Side-chain replacements in a nanobody against an XRE family regulator

The target was an XRE family transcriptional regulator from Comamonas terrigena.

Target sequence: MAAVPKVKPNPEVVLSKATLNAAMQLGLNNAELAKVLGISEPSISRIASGSRHIDPHSREGQTALILVRIFRALDLLVGGDSSARNAWMTSHNKVIASVPKAAIQTVPGLVHTIDYLDGMKGAA

Starting nanobody, numbered sequentially rather than by an antibody scheme: QVQLQESGGGVVGPGGSLRLACAFSGRTSRLVEEAWFRQTPGEERDFVAAIIVFGDDTSYGDFVEGRFTITRDNAKNTVNLQMNFLKPEDTADYYCAASDSFSRLDSYDYWGQGTQVTVSS

All structures and outcomes described here were predicted by computation, and none was measured in an experiment.

1. The first mutant carried S29Y in the binder's CDR1. Ser29 had no assignable contacts, because the starting design could not be placed reliably on the target. Relative to that design, S29Y made the nanobody a better predicted binder. Tyr29 lay against target Arg69, Arg72, Ala73, Ile114 and Asp118, and hydrogen-bonded to Asp118. Its large ring probably supplied an anchor across these helical residues that serine was too small to provide. This mutant became the parent, the best design so far and the basis for further replacements.

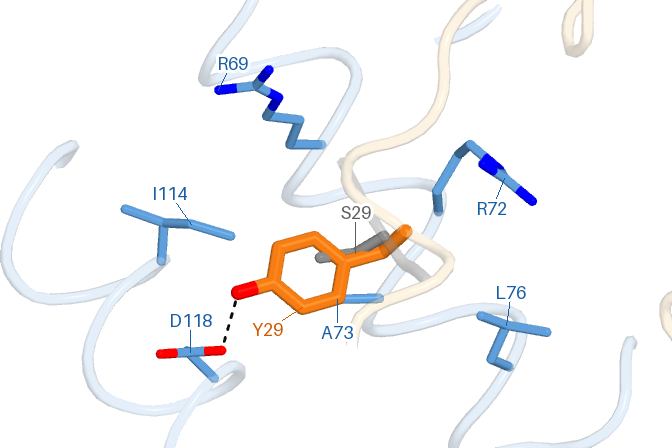
S29Y, with the old side chain in gray, the new one in orange, and target residues including Arg69, Arg72, Ile114 and Asp118 in blue. In every panel, a dashed line is a polar contact in that particular model; a bond that most other predictions lack is treated as absent in the text.

2. F54D put an acid in place of a CDR2 ring that rested on target Ala18, Val68 and Arg72. The computed verdict was an impaired binder. No dependable pose emerged, probably because a short, charged side chain suited this largely nonpolar patch poorly, even with an arginine nearby. Phe54 stayed.

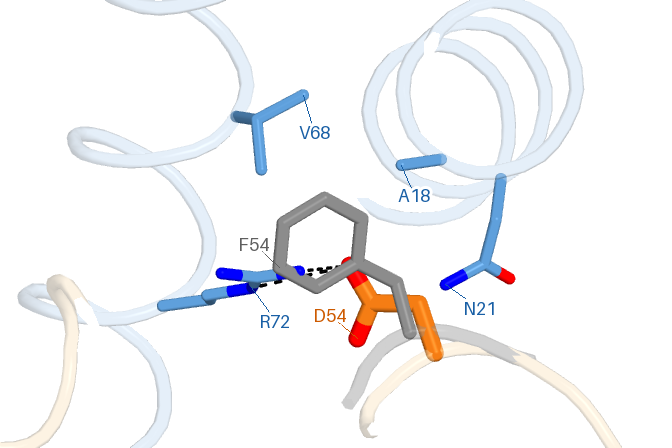
F54D beside target Ala18, Asn21, Val68 and Arg72.

3. R27I and L105I came together. In the parent, Arg27 of CDR1 formed a salt bridge with target Asp118, and Leu105 of CDR3 touched target Pro11. Following these replacements, the complex was predicted to be less stable, and they were dropped. The mutant's placement was uncertain. Losing the charge pair or moving the branch point of side chain 105 could have been responsible, but the two effects were not separated.

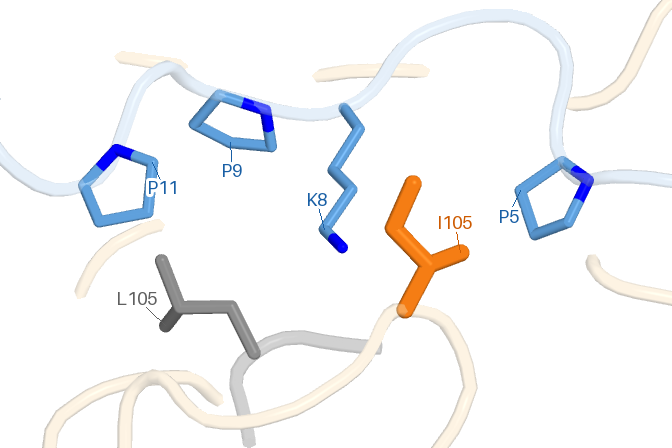
L105I, overlaid on the parent's pose, near target Pro5, Lys8, Pro9 and Pro11.

4. S59I and S103Y enlarged two serines: Ser59 of CDR2, which contacted target Val7, and Ser103 of CDR3, which grazed target His57. Predicted affinity remained about that of the parent. Ile59 now met target Pro9, while Tyr103 lay against target Pro56 and His57 and hydrogen-bonded to the Pro56 backbone. The added contacts may only have repaid the cost of ordering larger side chains against target loops. The parent was unchanged.

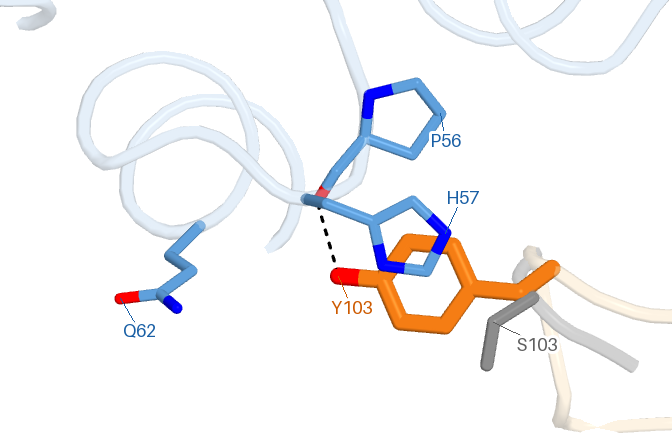
S103Y with target Pro56, His57 and Gln62.

5. Y29V and I52V shrank two side chains. Binder Tyr29 had spanned target Arg69, Arg72, Ala73, Ile114 and Asp118, and Ile52 of CDR2 had touched target Pro9 and Val14. The predicted effect was much weaker binding. No reliable complex was obtained, and the pair was discarded. Valine lacks both the reach and the hydroxyl of tyrosine, which was a plausible cause, although trimming Ile52 may have contributed.

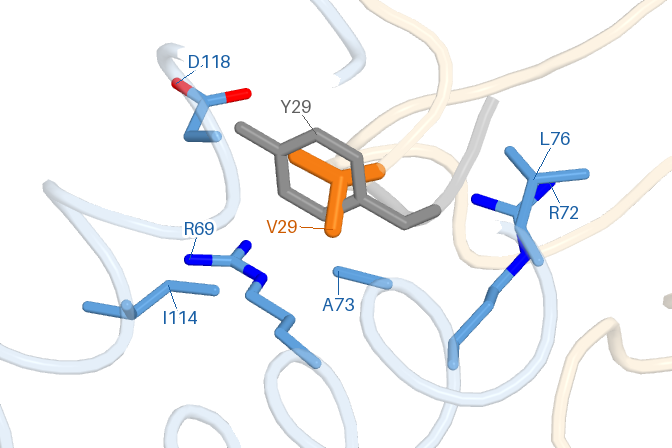
Y29V among target Arg69, Arg72, Ala73, Leu76, Ile114 and Asp118.

6. V53P and S59P introduced two prolines into CDR2, where Val53 had leaned on target Arg72 and Ser59 on target Val7. Compared with the parent, this mutant was modelled as a poorer binder and was set aside. Its contacts could not be assigned. Proline restricts the backbone and removes an amide hydrogen, so either replacement might have distorted the loop that presented Phe54.

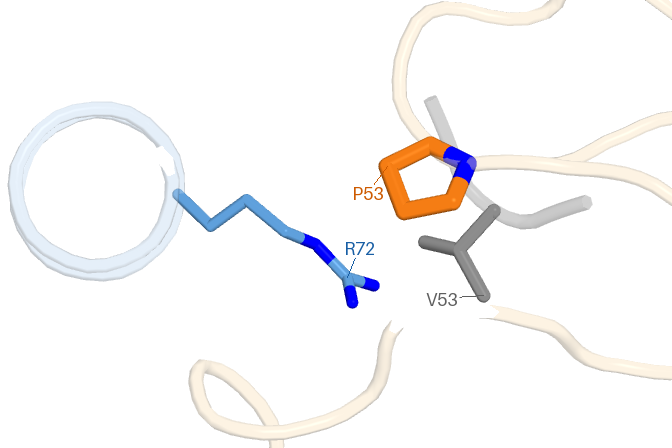
V53P next to target Arg72.

7. L31Q changed a CDR1 residue that was linked to target Arg72 by a backbone hydrogen bond. The verdict from the prediction was impaired binding, so Leu31 was kept. The mutant had no well-defined pose. A backbone bond need not depend on the side chain, so that contact did not explain the result. Leucine may instead have helped hold the loop in shape.

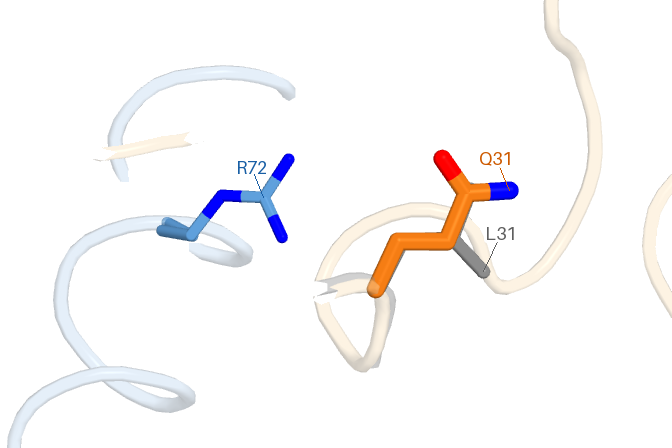
L31Q with target Arg72.

8. I52L exchanged one isomer for another at the CDR2 position touching target Pro9 and Val14. After this replacement, the modelled complex was about equally stable. Leu52 kept both contacts, and binder Glu33 gained one with target Lys8. This nonpolar spot apparently accepted either shape. The parent retained Ile52.

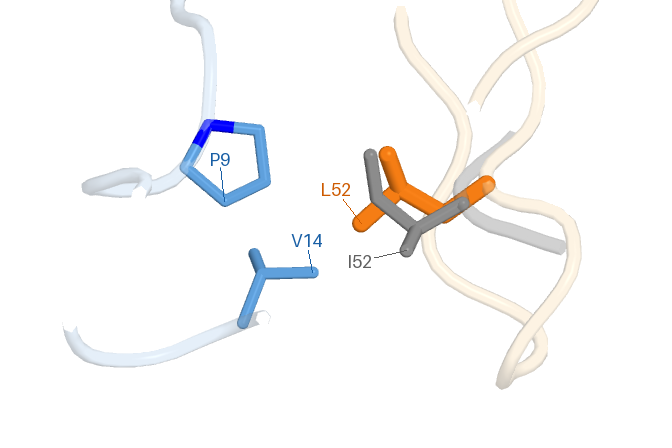
I52L beside target Pro9 and Val14.

9. T28P and L31K altered two CDR1 residues, each joined to target Arg72 through a backbone hydrogen bond. Computed affinity was greatly diminished versus the parent, and neither was adopted. The mutant could not be positioned with confidence. Proline may have bent the loop, while lysine removed the nonpolar leucine and brought positive charge near a target arginine. Either could have disturbed the backbone bonds.

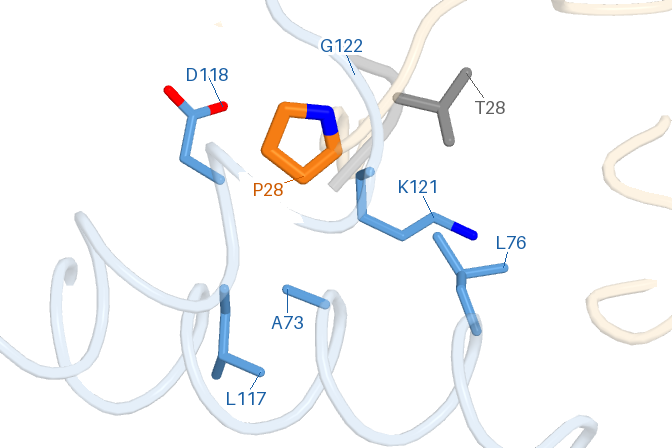
T28P, overlaid on the parent's pose, with target residues including Ala73, Leu76, Leu117 and Asp118.

10. Y29F removed the hydroxyl through which binder Tyr29 bonded to target Asp118, and D100L replaced a CDR3 acid that had a backbone hydrogen bond with target Arg69. The expected effect was weaker binding, and the parent stood. No trustworthy pose was found. The lost hydroxyl and the lost negative charge near target Arg69 were both reasonable explanations, but neither was tested alone.

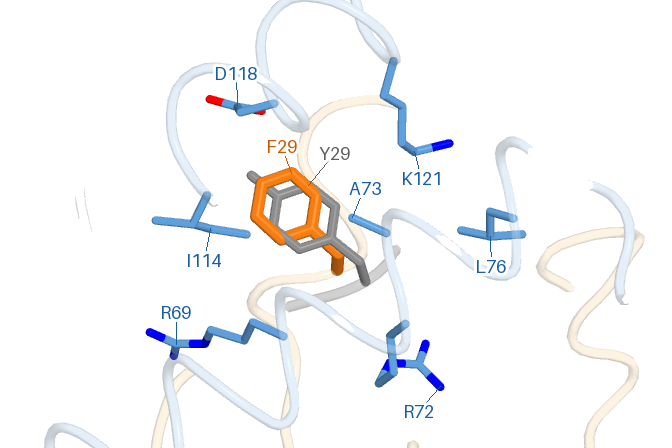
Y29F with target residues including Arg69, Arg72, Ile114 and Asp118.

11. R30K changed a CDR1 arginine that lay against target Arg69 and made a backbone hydrogen bond with it, bringing two positive charges close together. Relative to the parent, R30K gave a better predicted binder. Lys30 still touched target Arg69, but both the hydrogen bond and the close approach of like charges were gone. Lysine is also positive, so the gain probably came from repositioning the charge. This mutant became the parent.

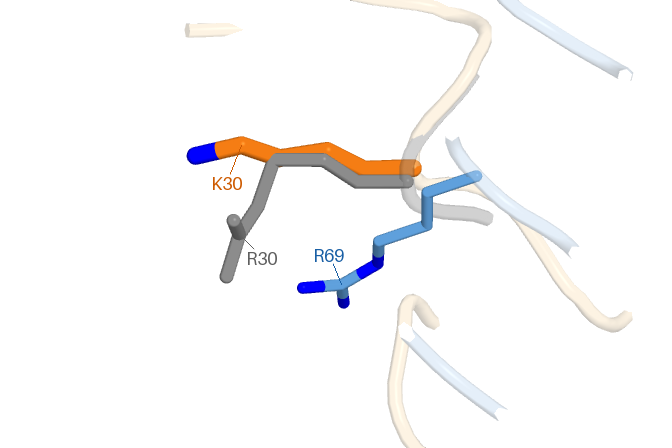
R30K alongside target Arg69.

12. F54G and Y108F were combined. Binder Phe54 had covered target Ala18, Val68 and Arg72, whereas Tyr108 of CDR3 only brushed target Lys8. The computed verdict was a severely impaired binder, and the pair was rejected. No convincing binding arrangement remained. Removing the Phe54 ring seemed the likelier cause, given the earlier F54D result, though a contribution from Y108F could not be excluded.

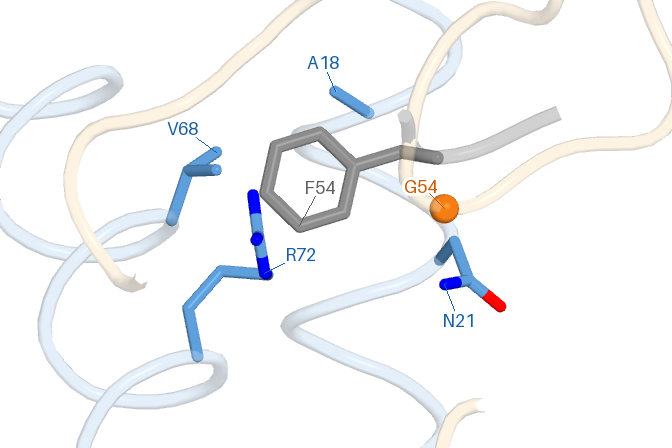
F54G with target Ala18, Asn21, Val68 and Arg72.

13. F54G was next paired with S103V, at a CDR3 serine in light contact with target Pro56 and His57. Following these replacements, the complex was predicted to be far less stable, and the parent was kept. The pose was again unresolved. Every mutant lacking Phe54 had now fared worse, supporting the inference that its ring was an anchor.

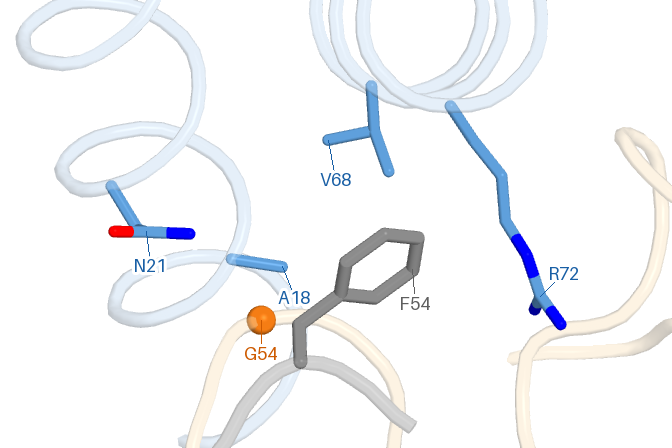
F54G facing target Ala18, Asn21, Val68 and Arg72.

14. G55S accompanied S103V in the next mutant. Gly55 of CDR2 had no persistent target contact, and binder Ser103 only skimmed target Pro56 and His57. Predicted affinity improved over the parent. Ser55 just reached target Lys17, and Val103 settled against target His57. Closer packing or a less flexible CDR2 might have helped, but neither replacement was isolated, and extra contact at position 103 had brought no gain in mutant 4. Both were carried forward.

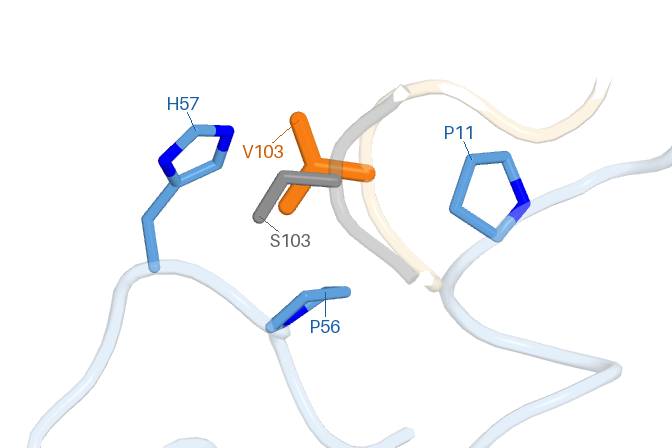
S103V near target Pro11, Pro56 and His57.

15. E33N neutralized a CDR1 glutamate that formed a salt bridge with target Lys6. The modelled effect was that binding became neither stronger nor weaker. Asn33 had no lasting target contact, while binder Phe102 gained one with target Val68. The salt bridge may have been worth little, as is common for charge pairs exposed to water, or the new packing may have offset its loss. The parent stayed as it was.

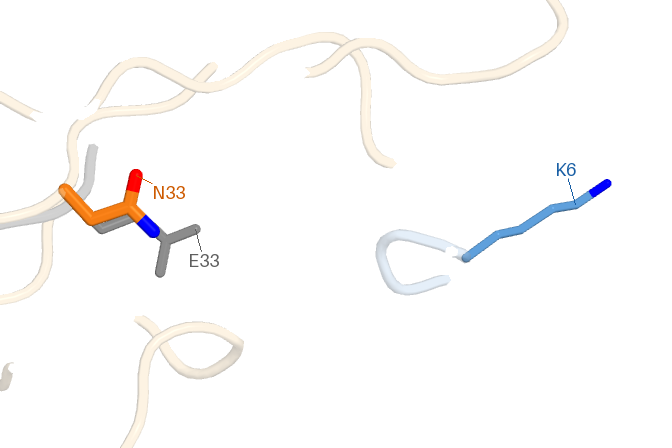
E33N with target Lys6.

16. E33N was then combined with S107R. The parent's Glu33 paired with target Lys6, and Ser107 of CDR3 had no consistent partner on the target. Together, the replacements made the nanobody a better predicted binder, and both were kept. Neither new side chain held a steady target contact, and binder Phe102 again reached target Val68. Because E33N alone had been neutral, the gain pointed to S107R, at least alongside Asn33, but the contacts did not explain it.

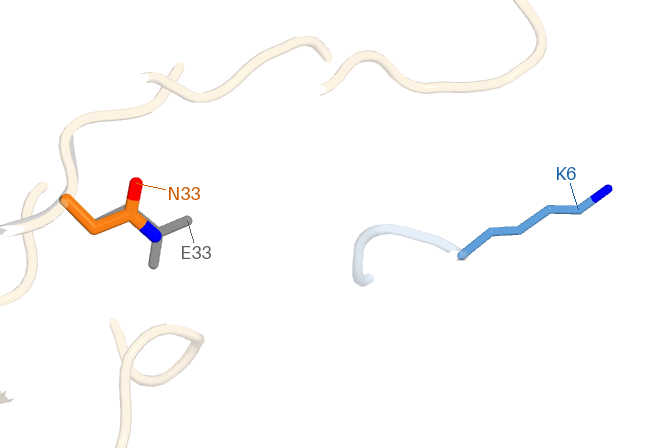
E33N shown beside target Lys6.

Mutant 16 was the best design overall, carrying S29Y, R30K, E33N, G55S, S103V and S107R. It was predicted to bind far better than the starting nanobody, although confidence in its modelled interface was only moderate.

Final sequence: QVQLQESGGGVVGPGGSLRLACAFSGRTYKLVNEAWFRQTPGEERDFVAAIIVFSDDTSYGDFVEGRFTITRDNAKNTVNLQMNFLKPEDTADYYCAASDSFVRLDRYDYWGQGTQVTVSS

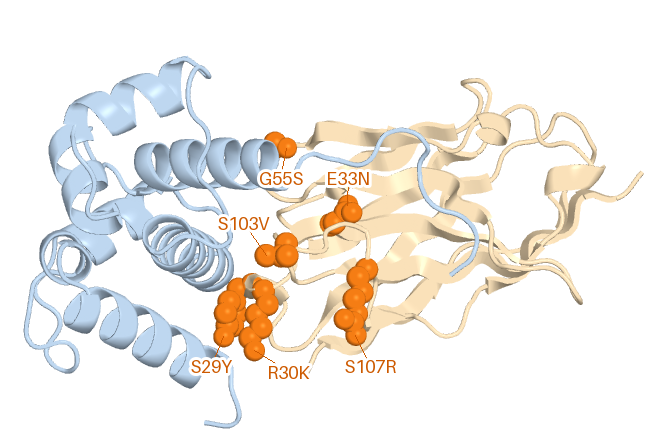
The whole final complex, with the target in pale blue, the binder in pale orange and the side chains that differ from the start as orange spheres.

Against this target, the predictions favored two aromatic anchors on the binder: Tyr29, spanning target Arg69, Arg72, Ala73 and Ile114 and bonding to Asp118, and Phe54, covering target Ala18, Val68 and Arg72. Nonpolar CDR3 residues extended the final interface. Phe102, which was never varied, lay on target Val14, Leu15, Ala18, Leu65 and Val68, with Val103 on target His57 and Leu105 on target Pro9, Pro11 and Val14. Binder Arg27, Asp57, Asp62 and Asp106 formed salt bridges with target Asp118, Lys17, Lys6 and Lys8, respectively, though none of these was tested alone.

The predictions also preferred lysine to arginine at binder position 30, favored Ser55 with Val103 and Arg107 with Asn33, and accepted isoleucine or leucine at 52. They argued against shrinking either aromatic anchor or making Leu31 polar. With less certainty, since these changes came in pairs, they also argued against prolines at 28, 53 and 59 and nonpolar replacements for Arg27 or Asp100.